Interviewer: The binder covers a long, helical, largely hydrophobic surface on a phasin domain-containing protein from Rhodobacterales.

The target is: MAKQNTQSAANDIQNLFNAQGVQDAFKTWATMNERMATIFVDAGTRATDIASDTTKEALWNMRELTQTRDDVSEYGNAYTDFMKKQTELLQRAVQSYSAETQKVGSEAAELTSKAGEEISSKVTTAAEGAAQKVQSAAKKAA

The starting minibinder is: LEGLKRIIESYERMEEATKERIAEKKRQIAEVDDGDIAGKIILELQLIGENMSLAMILNVLMNLNFRYTILSAIESHN

The two are predicted to dock like this:
């Protein structure tokens, strides 16, 4: 019966596909996973820089607040100026973090779309290659 | 494989909902008064959270889609 030859050839396709196609798809996935990790690591590094710069400016503003003044009335103005600077600093820091997370979201979306496309293509190519080998083997066995 | 498909669809729904909230927050930020500093900060903090959620959902979907693609190809050959 033709089913026995077809079933043996189909088992050969399945074995080749499982070994070769899975390895190729896994390597592609590993590459895309590395790119995703890089996106998050780069964002974390920039967030650390924002935190460091923000902290340094906050400390500088605190030192400025504590400077000795000639007139007692100037201390009220110093406090108001300090609060304004710290508020503006917080606003800038939050805006900087927001920009970084928006970039992460955009890059993650682009990578996820490309990864799906590339992995699907590699799996299709592997399946087609395995089918071609089975067809050649069937001819040889005939 | 049907269980994996249902999980993927759940994450796709979360992705879409998160994108809608991001778009809404961006509109609100564009409309907030320049003198409303606290309002700007609150909206930007909420936008940070939504963009982080979106990135995490997309990372999960990338991995789930990989598993689904492999399992589907294996099943179609059996």
């Amino acid at each position: 019966m033709a089913k026995q030859n077809t079933q043996s050839a189909a088992n050969d396709i399945q074995n080749l596909f499982n070994a070769q196609g899975v390895q190729d798809a896994f390597k592609t996935w590993a590459t895309m996973n590395e790119r995703m990790a890089t996106i998050f690591v780069d964002a974390g590094t920039r967030a650390t820089d924002i935190a460091s710069d923000t902290t340094k400016e906050a400390l500088w503003n605190m030192r400025e607040l504590t400077q000795t003044r000639d007139d007692v009335s100037e201390y009220g103005n110093a406090y108001t100026d300090f609060m304004k600077k710290q508020t503006e600093l917080l606003q800038r820091a939050v805006q900087s973090y927001s920009a970084e997370t928006q970039k992460v979201g955009s890059e993650a979306a682009e990578l996820t779309s490309k990864a799906g496309e590339e992995i699907s293509s590699k799996v299709t190519t592997a399946a087609e290659g395995a089918a071609q080998k089975v067809q050649s083997a069937a001819k040889k066995a005939a | 494989l049907e269980g994996l498909k249902r999980i993927i669809e759940s994450y796709e729904r979360m992705e879409e909902a998160t994108k809608e909230r991001i778009a809404e927050k961006k509109r609100q930020i564009a409309e907030v008064d320049d003198g409303d500093i606290a309002g700007k900060i609150i909206l930007e903090l909420q936008l940070i959270g939504e963009n982080m959620s979106l990135a995490m959902i997309l990372n999960v979907l990338m991995n789930l889609n990989f598993r689904y693609t492999i399992l589907s190809a294996i099943e179609s050959h059996n």

How do they meet?

Designer: Mainly through the binder's second helix, running from target Thr87 past Phe40 and Trp29 toward Phe17. Every structure and binding outcome here is a computed prediction, not a measurement. Each design changes the binder and is compared with the running best, initially the starting sequence.

Interviewer: Is Leu58→Ile/Asn63→Asp/Ala73→Pro better, worse or equivalent?

Designer: Far worse, by prediction, with no reliable pose. Leu58 lay against target Ala108 and Ala109, Asn63 hydrogen-bonded to target Trp29, and Ala73 grazed target Val123. Proline could disrupt the second helix, but any of the changes may contribute.

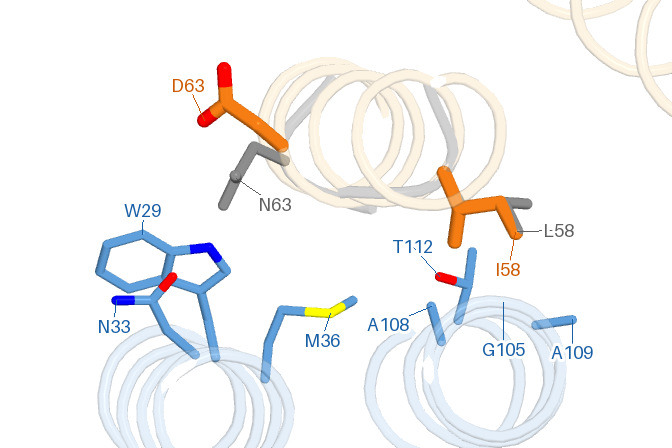
Leu58→Ile/Asn63→Asp overlaid on the earlier pose near target Trp29, Ala108 and Ala109, with old side chains gray, new ones orange and target residues blue. Only one of the repeated predictions is pictured each time, with dashes for its possible hydrogen bonds; only those that persist from model to model count as bonds in the text.

Interviewer: Is Ile48→Arg/Asn78→Val beneficial?

Designer: No, it is predicted to be highly detrimental, leaving the binder's placement uncertain. Ile48 rested on target Tyr97 and Ser98, where a long, charged arginine may fit poorly. Valine also lacks the amide with which terminal Asn78 could hydrogen-bond to target Gln14.

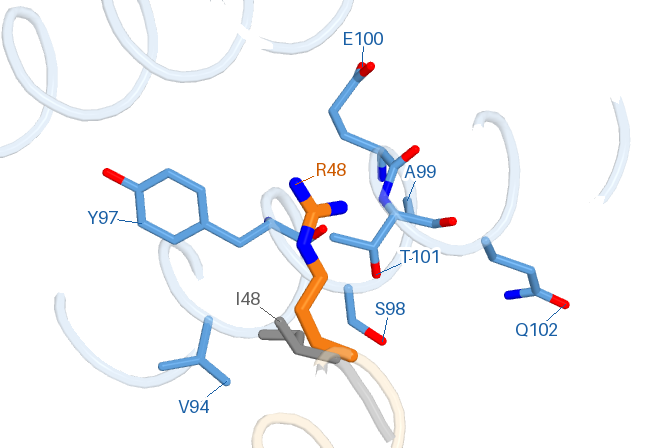
Ile48→Arg overlaid on the earlier pose near target Tyr97 and Ser98.

Interviewer: How does Ala55→Arg/Phe66→Ser affect complex formation?

Designer: It is predicted to be strongly disfavoured, and no dependable complex emerges. Ala55 sat against target Phe40, probably with little room for arginine. Serine cannot replace the Phe66 ring, which covered target Ala25, Trp29 and Ile119.

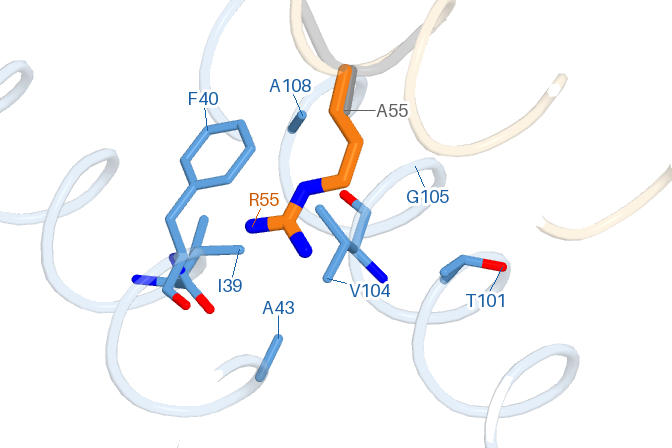
Ala55→Arg overlaid on the earlier pose near target Phe40 and Val104.

Interviewer: Does Leu58→Met make the binder stick better?

Designer: Yes, predicted binding improves, making this the running best. Methionine keeps leucine's contacts with target Ala108 and Ala109 and the backbone hydrogen bond to Thr112, and now nestles against that threonine too. Binder Leu54 also reaches target Gly105. A flexible, unbranched chain may suit this patch of small residues.

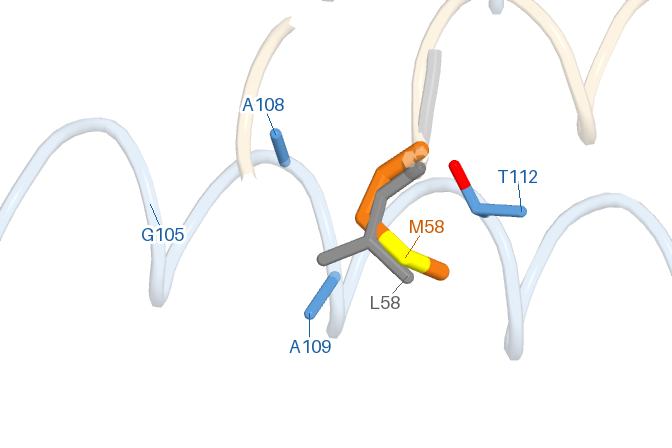
Leu58→Met beside target Ala108, Ala109 and Thr112.

Interviewer: Does Asn51→Leu hurt binding?

Designer: Yes, badly, in the prediction, which finds no convincing pose. Asn51 lay against target Thr101 and Gln102. Leucine is similar in size but nonpolar, so these polar neighbours seem to prefer an amide.

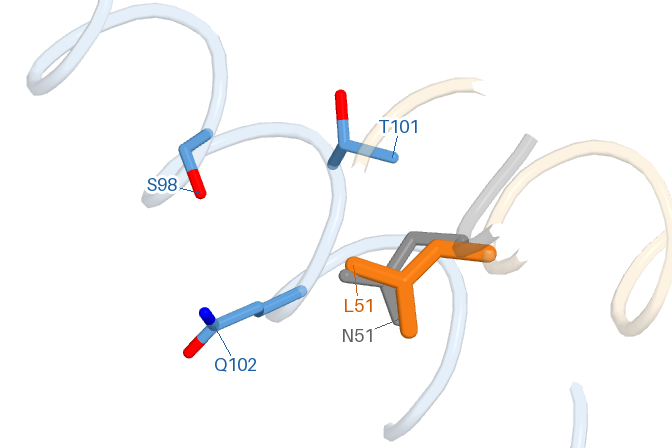
Asn51→Leu beside target Thr101 and Gln102.

Interviewer: What happens with Lys26→Gly/Glu44→Ser?

Designer: Predicted binding drops sharply, and the pose becomes unreliable. Glu44 touched target Val94 and hydrogen-bonded to Ser98, a reach serine probably lacks. Lys26 only brushes target Gln102 in the running best, but glycine could loosen the binder's first helix.

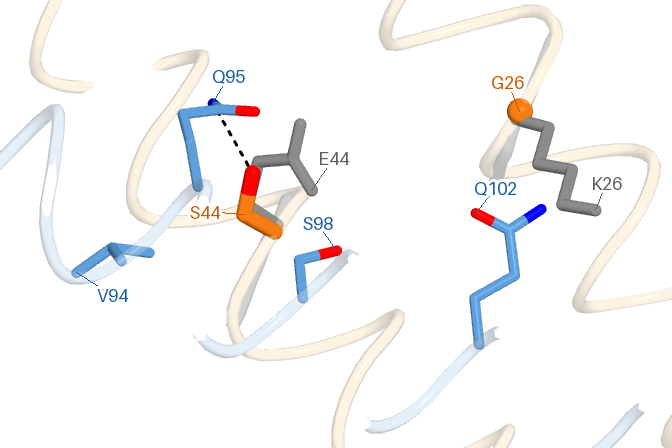
Lys26→Gly/Glu44→Ser with target Val94, Ser98 and Gln102.

Interviewer: How does Ile37→Leu compare?

Designer: It is a far worse binder in the model. Near the start of the second helix, isoleucine contacted target Gln91, and leucine touches both Gln91 and Thr87. Farther along, though, binder Leu54, Met62 and Phe66 lose target Gly105, Leu111 and Ala25, respectively. Moving the side chain's branch may shift the whole helix.

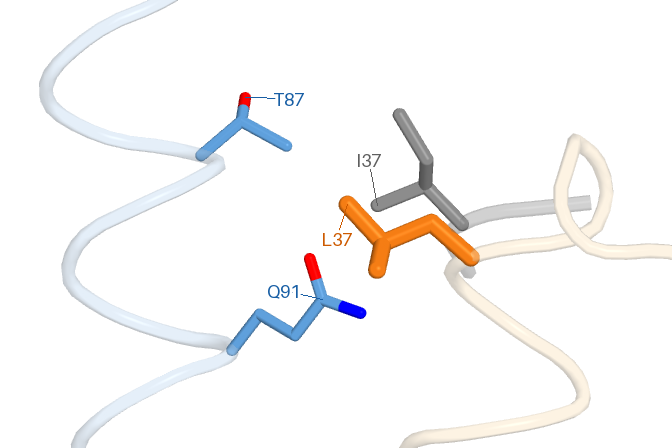
Ile37→Leu beside target Thr87 and Gln91.

Interviewer: Does Val60→Ala/His77→Tyr benefit the interaction?

Designer: Yes, it is predicted to, and it becomes the running best. His77, near the binder's end, only skimmed target Gln14 and Asn18. Tyrosine's larger ring lies against target Ile13 and Ala127, while binder Ile74 gains target Phe17. Position 60 has no lasting contact either way, so tyrosine is the likelier contributor, though it isn't isolated.

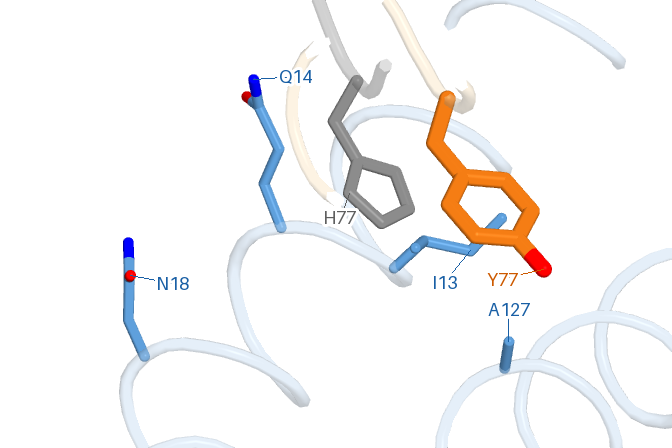
His77→Tyr with target Ile13, Gln14, Asn18 and Ala127.

Interviewer: What is the forecast for Leu45→Ile/Asn59→Trp/Tyr77→Ile?

Designer: Complex formation is predicted to be about the same, so the running best stands. Either residue at 45 touches target Val94. Asn59 met only target Met36, while tryptophan adds Ala37, Phe40 and a hydrogen bond to Asn33. Ile77, however, gives up tyrosine's contacts and merely grazes target Leu16. Gains and losses may cancel.

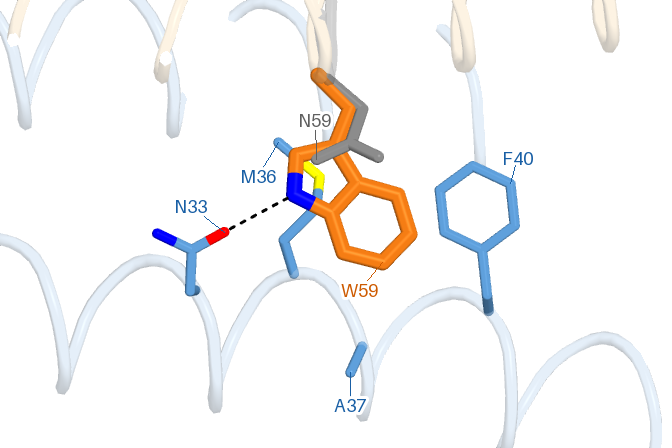
Asn59→Trp with target Asn33, Met36, Ala37 and Phe40.

Interviewer: Does Lys40→Ser/Leu45→Ile tighten binding?

Designer: No, predicted binding stays roughly where it was, and neither change is kept. Serine hydrogen-bonds to target Gln91, which lysine hardly reached, and Ile45 retains target Val94. Elsewhere, binder Tyr77 trades target Ile13 for Gln14, and binder Ile74 loses target Phe17.

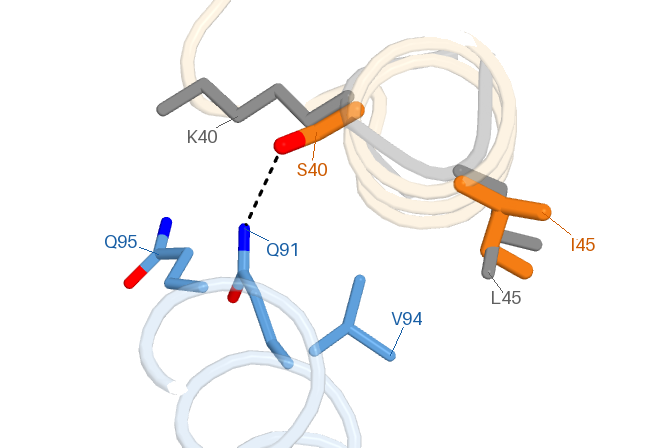
Lys40→Ser/Leu45→Ile with target Gln91 and Val94.

Interviewer: Is Val32→Ile/Asn59→Trp/Arg67→Gly harmful?

Designer: Yes, it greatly hurts predicted binding. Trp59 makes the same added contacts, and neither loop position 32 nor helical position 67 steadily touches the target, before or after. Binder Leu54 loses target Gly105 and binder Asn63 loosens against target Trp29, but both also happened with Trp59 earlier. The contacts don't explain the drop, though glycine may destabilize the second helix.

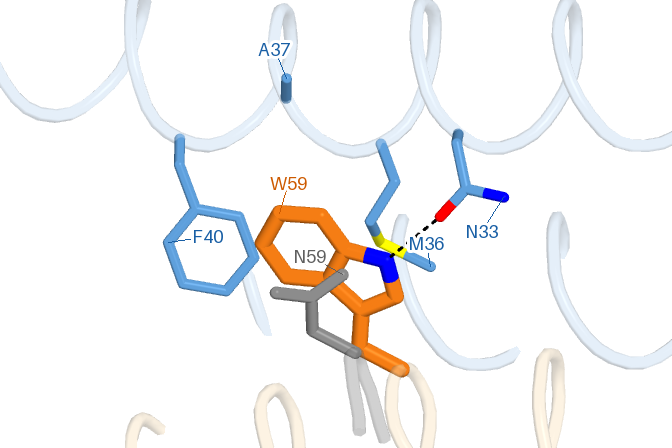
Asn59→Trp beside target Asn33, Met36, Ala37 and Phe40.

Interviewer: What does Asn59→Trp do alone?

Designer: Predicted binding stays put, as does the running best. Tryptophan again extends from target Met36 to Asn33, Ala37 and Phe40. Binder Met52 gains target Phe40, and binder Asn63 hydrogen-bonds to target Asn33. But Asn63, Ile74 and Tyr77 lose packing against target Trp29, Phe17 and Ile13, respectively, perhaps offsetting those gains.

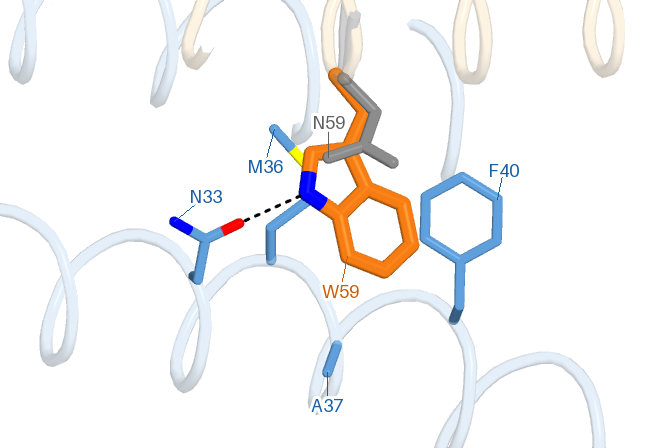
Asn59→Trp with target Asn33, Met36, Ala37 and Phe40 around it.

Interviewer: Where does Ile41→His/Leu45→Ile/Phe66→Val rank?

Designer: Far lower in predicted binding, without a trustworthy pose. Ile41 lay on target Leu90 and Gln91, and histidine is more polar. Valine is much smaller than Phe66, which spanned target Ala25, Phe26, Trp29 and Ile119. Ile45 appeared in designs that held level, so I suspect the other changes.

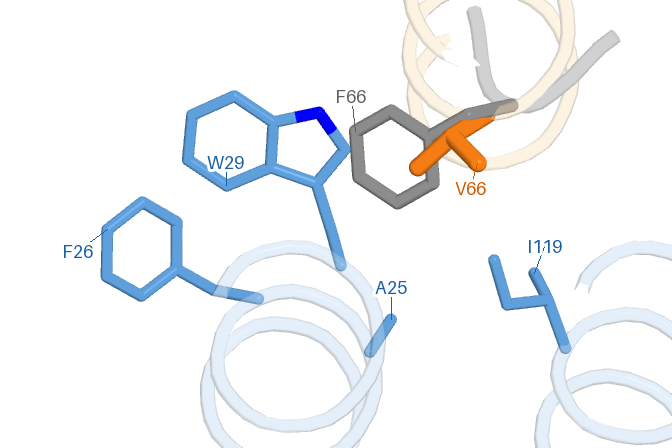
Phe66→Val with target Ala25, Phe26, Trp29 and Ile119.

Interviewer: Is Met58→Lys/Ile70→Phe an advantage?

Designer: No, it is predicted to be very damaging, with no settled placement. Lysine puts a charge where methionine fitted against uncharged target Ala108, Ala109 and Thr112. Ile70 only lightly touched target Phe17, Ala25 and Val123, but a ring might crowd them. Either could be responsible.

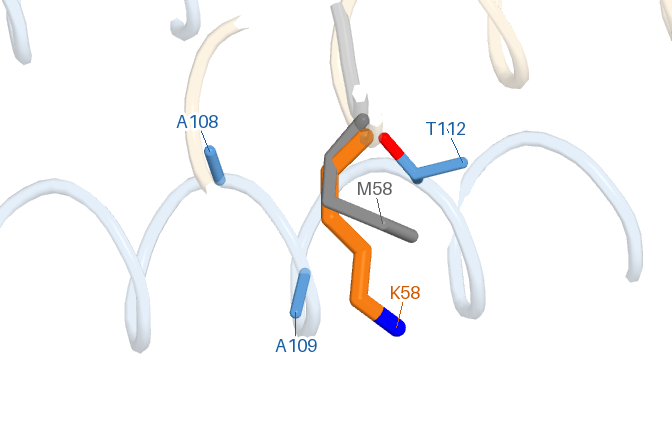
Met58→Lys overlaid on the earlier pose near target Ala108, Ala109 and Thr112.

Interviewer: What follows from Val32→Ile/Met56→Phe/Asn59→Trp?

Designer: Complex formation is predicted to be favoured, and this becomes the running best. Met56 had no stable contact, whereas phenylalanine meets target Phe40, as do binder Trp59 and Met52. Trp59 also hydrogen-bonds to target Asn33, while Ile32 stays off the interface. Since Trp59 alone was neutral, the aromatic cluster completed by Phe56 is a plausible explanation, although no design isolates Phe56.

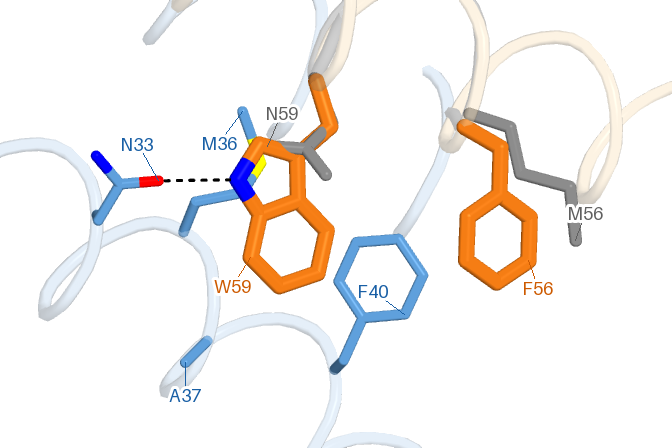
Met56→Phe/Asn59→Trp with target Asn33, Met36, Ala37 and Phe40.

Interviewer: Does Ile48→Ala/Asn51→Gln/Trp59→Asn strengthen the grip?

Designer: No, predicted binding is far worse. Isoleucine covered target Tyr97, Ser98 and Thr101, but alanine reaches only Thr101. Asn59 retreats to target Met36 alone. Gln51 adds hydrogen bonds to target Thr101 and the backbone of Gln102, which apparently cannot make up for the lost packing.

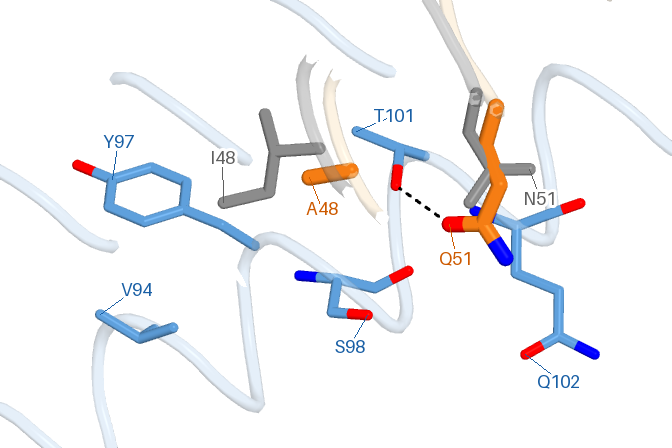
Ile48→Ala/Asn51→Gln with target Tyr97, Ser98, Thr101 and Gln102.

Interviewer: Does Leu54→Asn/Met62→Leu cost anything?

Designer: Yes, it hurts predicted binding. Met62 reached target Met32, Asn33, Met36, Leu111, Thr112 and Ala115, while the shorter leucine keeps only Thr112 and Ala115. Polar Asn54 hardly touches target Gly105, where Leu54 rested. Both losses may matter.

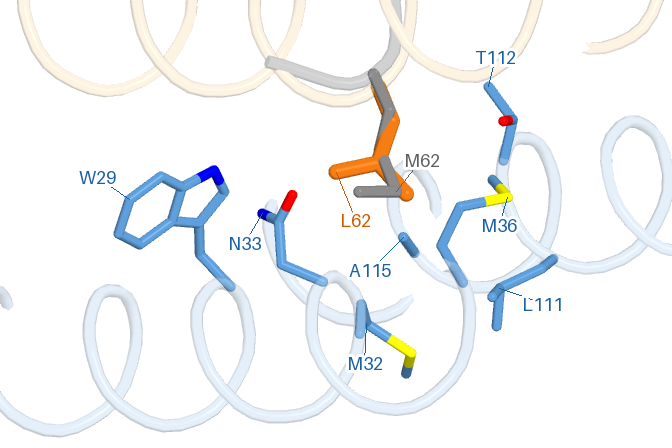
Met62→Leu with target Met32, Met36, Leu111, Thr112 and Ala115.

Interviewer: What happens to binding with Ile48→Leu?

Designer: It decreases greatly in the prediction. Leucine touches the same target residues, Tyr97, Ser98 and Thr101, yet binder Glu44, Met52 and Thr69 lose packing against target Ser98, Phe40 and Ile119, respectively. As at position 37, isoleucine's shape may help seat the helix.

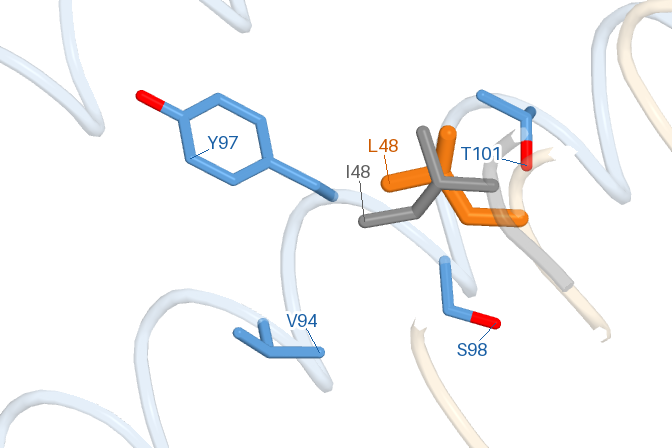
Ile48→Leu beside target Tyr97, Ser98 and Thr101.

Interviewer: Which design is best overall?

Designer: The one carrying Val32→Ile/Met56→Phe/Asn59→Trp/Leu58→Met/Val60→Ala/His77→Tyr. It has a confidently modelled interface and is predicted to bind far better than the start.

Its sequence is: LEGLKRIIESYERMEEATKERIAEKKRQIAEIDDGDIAGKIILELQLIGENMSLAFIMWALMNLNFRYTILSAIESYN

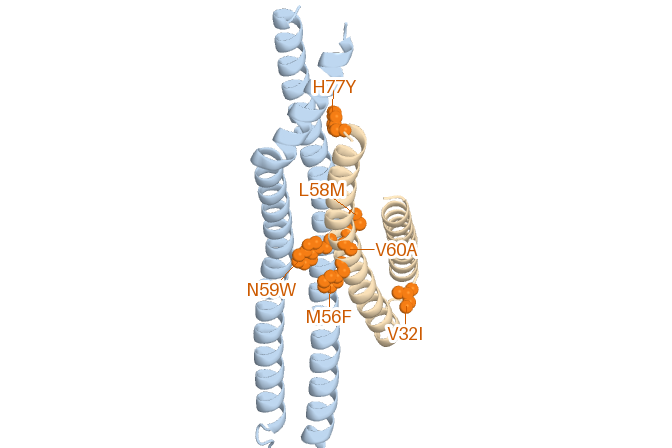
The whole final complex, with the target pale blue, the binder pale orange and side chains that differ from the start as orange spheres.

Interviewer: So what does this target want?

Designer: The predictions favour a long helix with closely fitted hydrophobic side chains. They prefer isoleucine over leucine at binder positions 37 and 48, against target Gln91 and Tyr97, whereas position 45 accepts either. They favour methionine at 58, against target Ala108 to Thr112, and polar Asn51 beside target Thr101 and Gln102.

Evidence from combined changes supports Phe56 and Trp59 around target Phe40, a long Met62 reaching target Met36 and Leu111, and Phe66 against target Trp29. It also suggests keeping hydrophobic Ile41 and Leu54, small Ala55, the hydrogen-bonding Glu44 and Asn63, and perhaps Tyr77.

Designs fare poorly in the predictions when they put charges at packed positions, shrink the large hydrophobic side chains, or place glycine or proline in a helix. An extra local contact is not enough if the rest of the helix loses its fit.